Scientist: A histidine stands out at this site, its ring able to offer both a packing surface and hydrogen bonds. It belongs to a PaaI family thioesterase from Jeotgalibacillus.

The target sequence is: MNTLNELHIDQLNEDEKRIIEQVLKGFEAKRQGISTSYVSAMYAMEHQFNGEVLTITMPVSPIVHNSLGIMHGGITATAIDTAMGTLANKITPPTKAAVTSQLNLHYTAPIQEGTIQAFAKVIHHGSKSMVIEGWVETAEGKRAAHASGSFFIIDRK

The starting nanobody is: QVQLVESGGGLVQAGGSLRLSCAASGRTDGIIWMGWFRQAPGKEREFVAVVIPLTGFIDYAHSVKGRFTISRDNAKNTVYLQMNSLKPEDTAVYYCAVSDMRRSDGEKIYWGQGTQVTVSS

Structure prediction before any mutation:
Amino acid sequence: MNTLNELHIDQLNEDEKRIIEQVLKGFEAKRQGISTSYVSAMYAMEHQFNGEVLTITMPVSPIVHNSLGIMHGGITATAIDTAMGTLANKITPPTKAAVTSQLNLHYTAPIQEGTIQAFAKVIHHGSKSMVIEGWVETAEGKRAAHASGSFFIIDRK
Amino acid sequence: QVQLVESGGGLVQAGGSLRLSCAASGRTDGIIWMGWFRQAPGKEREFVAVVIPLTGFIDYAHSVKGRFTISRDNAKNTVYLQMNSLKPEDTAVYYCAVSDMRRSDGEKIYWGQGTQVTVSS
């Protein structure tokens, strides 16, 4: 028997059910080309760009909680990095690519549940590098993290 | 849906100039970059120039730096390529291209029909 056949759905608690449902929905979205990566699909990340600010929206569900029941700081960093990287690559010419050089992050409040938004905005766009500002807000609009990131601009060819 | 129409191509002697225009219509509010590419007979399509409206960033292929200038008008729906000091190797079909950012799953690129530029020696 493989691991998938050993999963007993009738024995899952409510949090485990939510996790499995989110993961399965994410795999299907990636397989159908709706999501661009498994990381974004598994965390149910959706992005929108208004022409200036890129926004990642994601739920704070049990899959992202640490042992204290608050959002794992590494997942907060993943959301901000995804927002910054998505913005950087959207505004990079088709002959170039943007790769992360550095990310500096300050956590300013815990995130327990609900939905968060991670934002990214360009601060500097040079010929060889970009600097992007990012931050995270709770659904209530509270700032939960603030970051700056730098990106190298490299040739694709 | 974005529609692109190039114009301004033609026949010119080496050392001459041409100005290409590309008018974008349809759903243009999601455009991330606008650019020019070219394809000579028997060769692959190659990058010429690009502008990123949000940041003002402009880049050129090495072969055209100093001779070509990309620009936009204030309406932001038209991009131009001023081509000076033209050489026979600039002979190609020139294509306008734009990106569309509205899709969360990635970039879509729209291409024009192309305009022929022929530089005689």

Numbering is sequential along each chain, without an antibody scheme. How do the two meet?

Colleague: All structures and binding changes here are a model's predictions, not observations. The binder's CDR2 runs from the target's Gly51 and Glu52, past Ile91 and Pro93, to that histidine, His125. CDR1 and CDR3 meet target Phe49, and CDR3 also reaches Lys90.

Scientist: Give me a call on L54A: keep, cut, or indifferent?

Colleague: Cut; predicted binding worsens. The binder's Leu54, in CDR2, rests against target Gly51 and Glu52. With alanine, no reliable binding arrangement emerges, perhaps because a methyl group cannot fill that space.

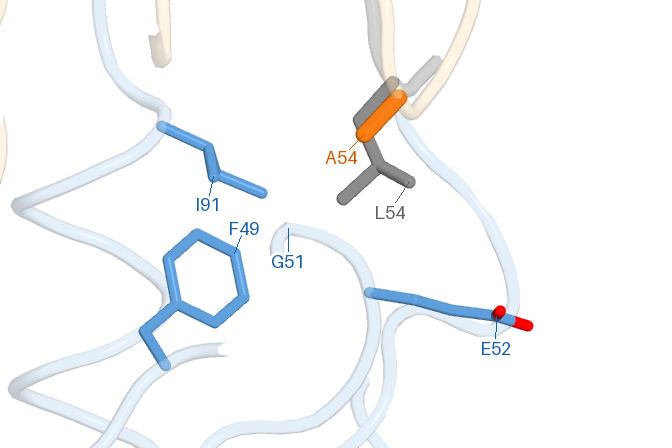
L54A is shown near target Gly51 and Glu52, with the old side chain gray, the new one orange and target residues blue. Only one of the repeated predictions is pictured each time, with dashes for its possible hydrogen bonds; the text counts only contacts that most of the models share.

Scientist: Does I32P/V50I/I52L bind less well than the reference, our best design so far?

Colleague: Yes, less well in the prediction. Binder Ile32 in CDR1 touches target Phe49 and Ile91, while Val50 and Ile52 in CDR2 cover Pro93. The variant has no dependable placement. Proline may distort CDR1, or the reshaped side chains may fit poorly.

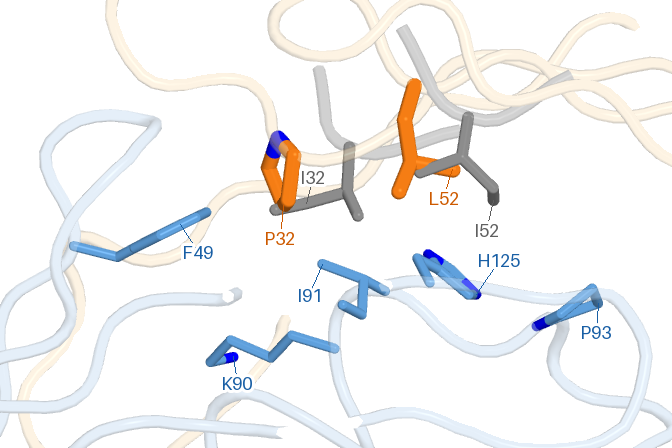
I32P and I52L are shown with target Phe49, Ile91 and Pro93.

Scientist: After M101N, does the nanobody bind more or less avidly?

Colleague: More avidly, the model suggests, so this becomes the reference. In CDR3, Met101 lies against target Phe49 and Gly51, with a backbone hydrogen bond to Lys90. Asn101 keeps that bond and settles against Lys90, while binder Arg102 takes up Phe49. A short polar side chain may suit the lysine's surroundings better.

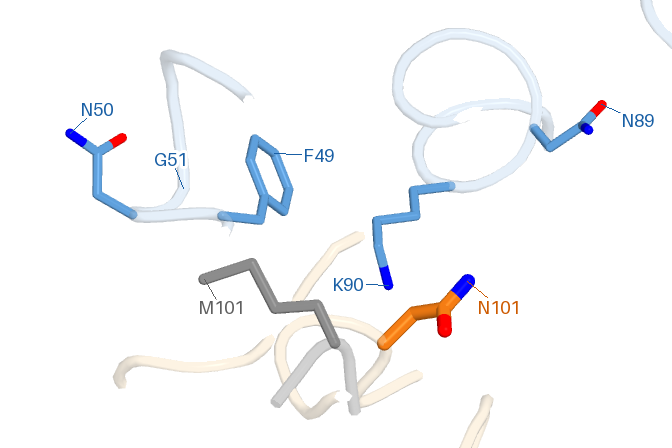
M101N is shown with target Phe49, Gly51 and Lys90.

Scientist: Keep or cut L54M/F57L/D59Y?

Colleague: Cut; predicted binding falls sharply, with no convincing complex. Besides replacing Leu54, this removes the binder's Phe57 ring from target Pro93, His125 and Gly126, and the Asp59 charge that pairs with target Lys96. Any of these CDR2 changes could be responsible.

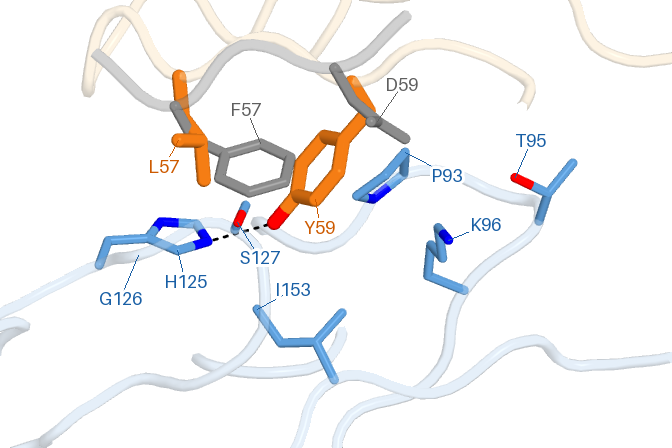
D59Y and F57L are shown with target Pro93, Lys96 and His125.

Scientist: Does L54I/T55I/S104T bind less well than the reference?

Colleague: Yes, far less well by prediction, and its placement is uncertain. Binder Thr55 touches target Val122 and hydrogen-bonds to His125, and isoleucine has no hydroxyl to offer. That is a plausible cost, but position 54 also changes shape, and CDR3's Ser104, which only grazes target His47, gains bulk.

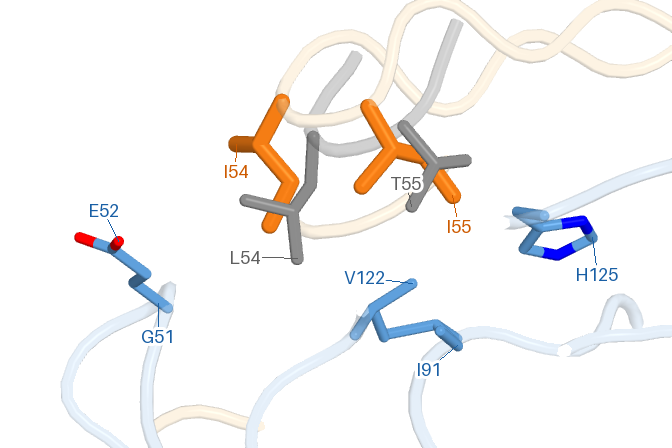
T55I and L54I are shown with target Glu52, Val122 and His125.

Scientist: More or less avid after I52K?

Colleague: Much less, the model suggests, and it finds no trustworthy fit. Binder Ile52 sits on target Pro93. Lysine would bring a charge against that nonpolar ring, probably with little to compensate it.

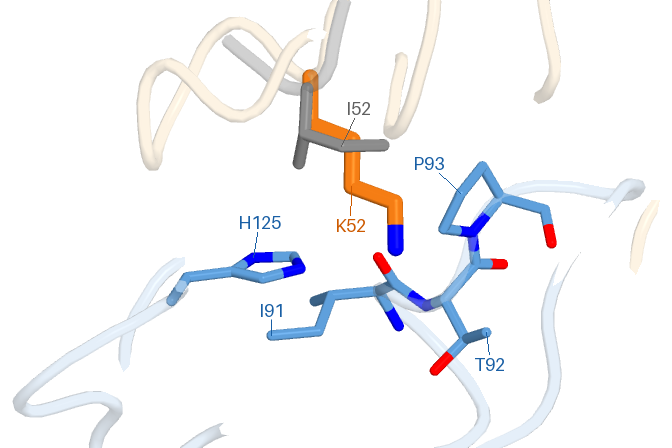
I52K is laid onto the earlier design's pose, near target Ile91 and Pro93.

Scientist: What is the call on G30L?

Colleague: Indifferent; predicted binding is about flat, so the reference stays. Neither glycine nor leucine at this CDR1 position makes lasting contact with the target.

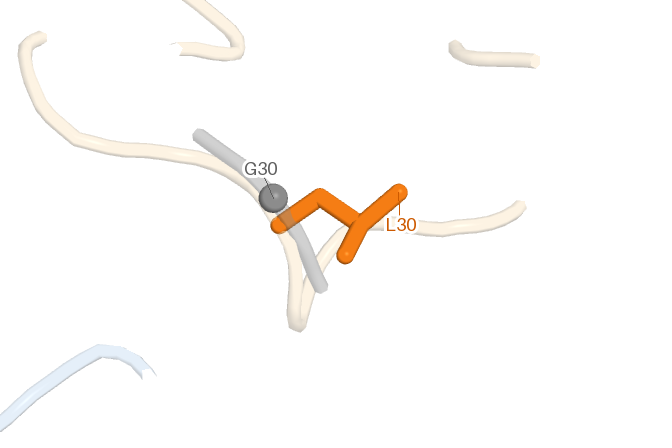
G30L is shown, with no target residue close enough to draw.

Scientist: Is I32L/F57G/R102L a weaker binder than the reference?

Colleague: Yes, much weaker in the prediction, with no settled orientation. Glycine removes the binder's Phe57 ring from target Pro93 and His125. Arg102 lies along target Phe49 and Asn50, and leucine lacks its reach and charge. Ile32, also on Phe49, changes too, so the blame cannot be divided.

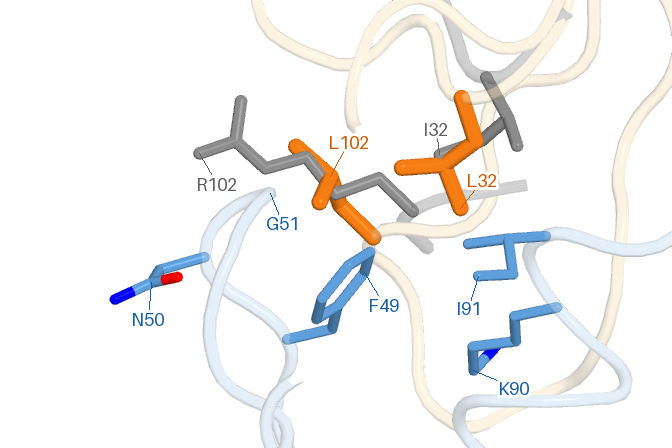
R102L and I32L are shown with target Phe49, Asn50 and Ile91.

Scientist: And after L54Q, more or less avid?

Colleague: Far less, according to the model, which cannot place it reliably. Glutamine puts a polar amide where the binder's leucine meets target Gly51 and Glu52. The contact probably depends on nonpolar surface, despite the nearby acid.

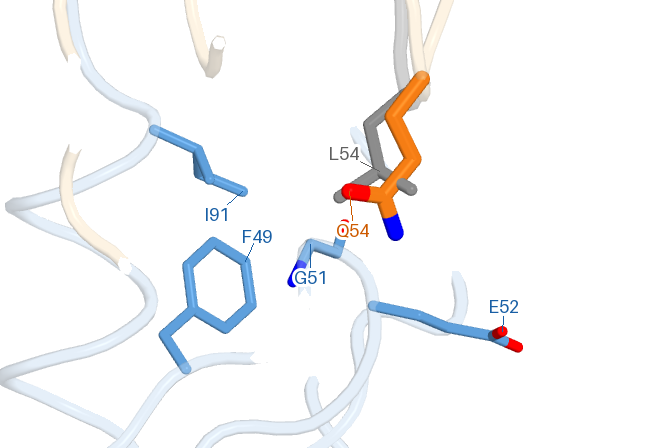
L54Q is shown with target Gly51, Glu52 and Ile91.

Scientist: Keep or cut L54N?

Colleague: Cut; predicted binding drops steeply, again without a credible complex. Asparagine is close to leucine in shape, so size alone seems insufficient beside target Gly51 and Glu52. With the alanine and glutamine results, this suggests a need for both bulk and hydrophobicity.

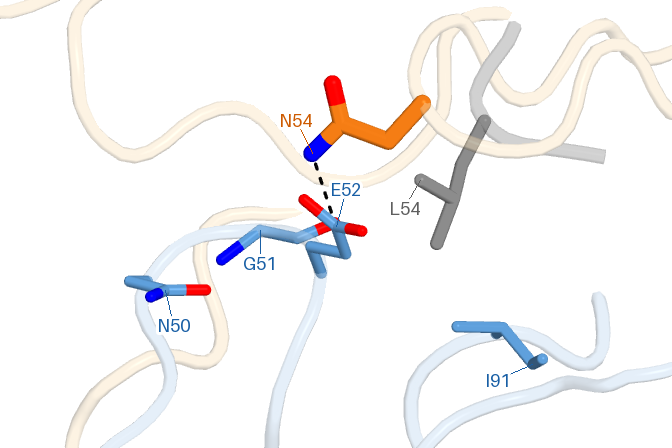
L54N is shown with target Gly51, Glu52 and Ile91.

Scientist: Does F57L/N101Q/R102L bind less well than the reference?

Colleague: Yes, it is predicted to be far weaker, and its position is unresolved. The binder loses its ring beside target His125, lengthens the side chain on Lys90 and gives up the arginine on Phe49. Disturbing CDR2 and CDR3 together may be too much.

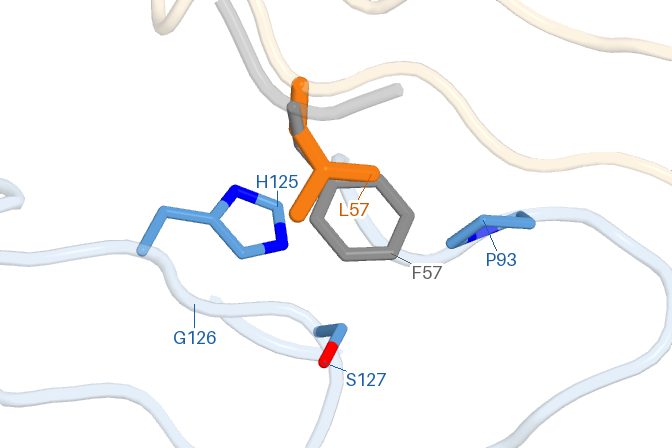
F57L is shown with target Pro93, His125 and Gly126.

Scientist: More or less avid with F57L/D59A/R103T?

Colleague: Much less, the model suggests, with no dependable arrangement. Alanine cannot keep binder Asp59's salt bridge to target Lys96, while CDR3's Arg103 only brushes Lys90. Every variant with F57L has fared badly, but always with other substitutions, so its own effect is unknown.

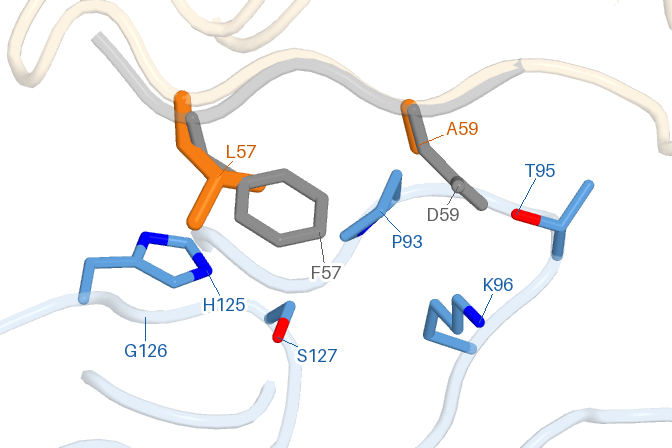
F57L and D59A are laid onto the earlier design's pose, near target Lys96 and His125.

Scientist: Your call on G30L/F57N/S99K?

Colleague: Keep; predicted binding improves, making this the reference. Binder Asn57 gives up phenylalanine's contact with target Pro93, but stays against His125 and hydrogen-bonds to the Gly126 backbone, which a phenyl ring cannot do. In CDR3, Lys99 bonds to the target's Lys90 backbone, where serine had no steady contact. Leu30 just skims Phe49.

Elsewhere, binder Ile32 gains target Lys90, Ile52 gains Ile91 and Asp59 gains Pro93, while Asn101 loses its earlier backbone bond and packing with Lys90, and Arg102 leaves Phe49. The new hydrogen bonds may explain the improvement, but neither is tested separately.

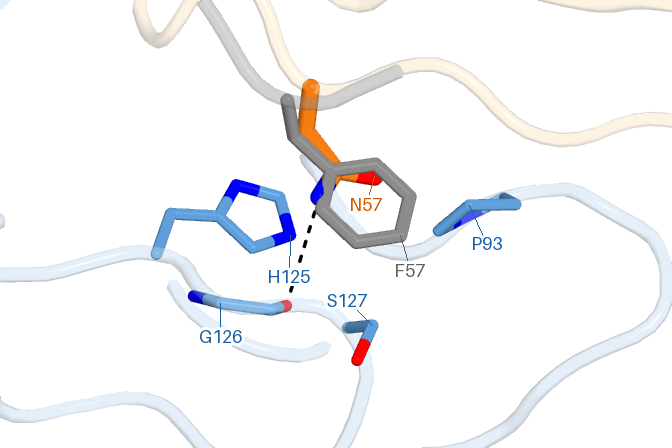
F57N is shown with target Pro93, His125 and Gly126.

Scientist: Does I32L alone bind less well than this reference?

Colleague: No, about as well in the prediction, and the reference stays. Either isomer lies against target Phe49 and Lys90, suggesting some tolerance of shape. Binder Phe37 picks up target Pro94 and Leu54 picks up Ile91, without clear benefit.

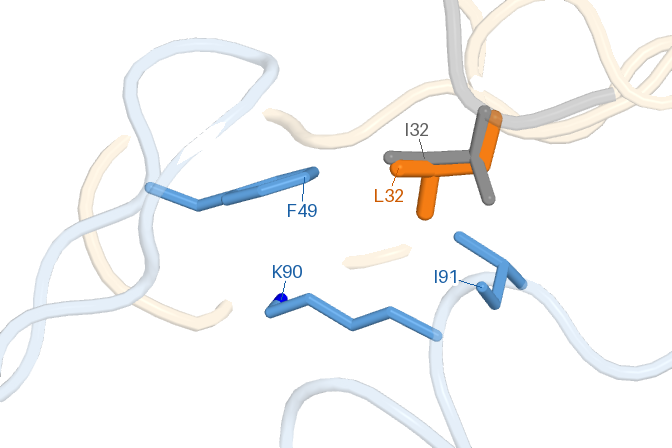
I32L is shown with target Phe49, Lys90 and Ile91.

Scientist: After I32L/N101D/D105N, more or less avid?

Colleague: More avid, the model suggests, and all three carry forward. Binder Asn101, by now touching target Phe49 and hydrogen-bonding to Lys90, becomes an aspartate that forms a salt bridge with that lysine. Leu32 keeps its partners, and Leu54 again reaches Ile91. In CDR3, Asn105 loses the aspartate's hydrogen bonds to target Thr36 and His47, and Lys99 loses its backbone bond. Since I32L alone is neutral, the charge pair is a likely contributor, though D105N may also matter.

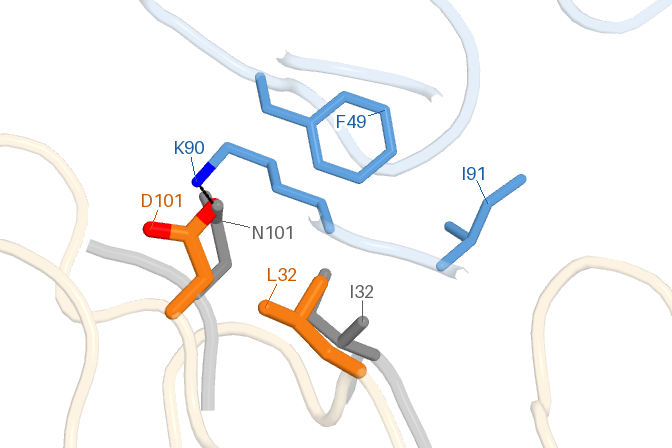
I32L and N101D are shown with target Phe49, Lys90 and Ile91.

Scientist: Keep, cut, or indifferent on P53V?

Colleague: Keep; predicted binding improves, so it becomes the reference. Neither residue at this CDR2 position steadily touches the target. Binder Leu54 gains contact with target Glu52, while Leu30 leaves Phe49 and Gly51. Removing proline may let the loop relax, but the contacts don't really explain the result.

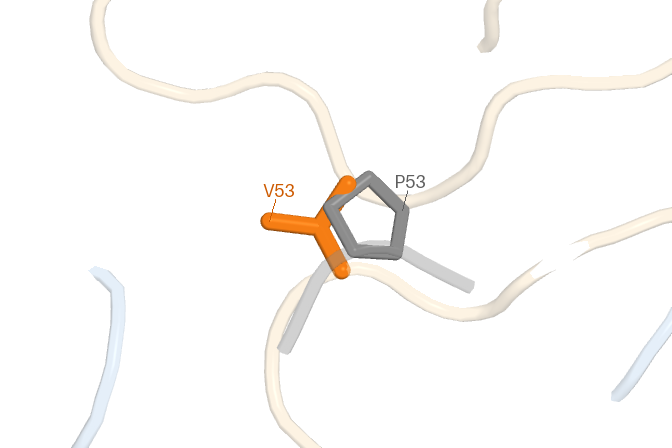
P53V is shown, with no target residue near enough to draw.

Scientist: Which design is best overall?

Colleague: That one, carrying G30L/I32L/P53V/F57N/S99K/M101D/D105N relative to the start. It is predicted to bind far better, with a confidently modelled interface.

Its sequence is: QVQLVESGGGLVQAGGSLRLSCAASGRTDLILWMGWFRQAPGKEREFVAVVIVLTGNIDYAHSVKGRFTISRDNAKNTVYLQMNSLKPEDTAVYYCAVKDDRRSNGEKIYWGQGTQVTVSS

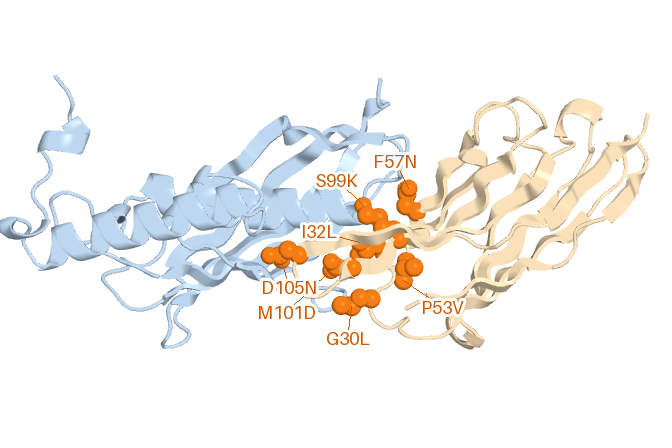
The final complex is shown with the target pale blue, the binder pale orange and side chains that differ from the start as orange spheres.

Scientist: So what does this target want from a binder?

Colleague: The predictions favor nonpolar cover for the target's Ile91, Pro93 and Pro94, supplied by binder Val50, Ile52 and Leu54 with the aromatics Trp33, Phe37 and Phe47. Leucine or isoleucine at binder position 32 suits target Phe49. Around target His125 and Gly126, they favor small hydrogen-bonding side chains, here Thr55 and Asn57. Target Lys90 appears to welcome acids, pairing with binder Asp101 and Glu107 in the final model.

Avoid lysine at binder position 52, and alanine or polar amides at 54. Be cautious about changing several contacting residues together, since most such variants are predicted to bind worse.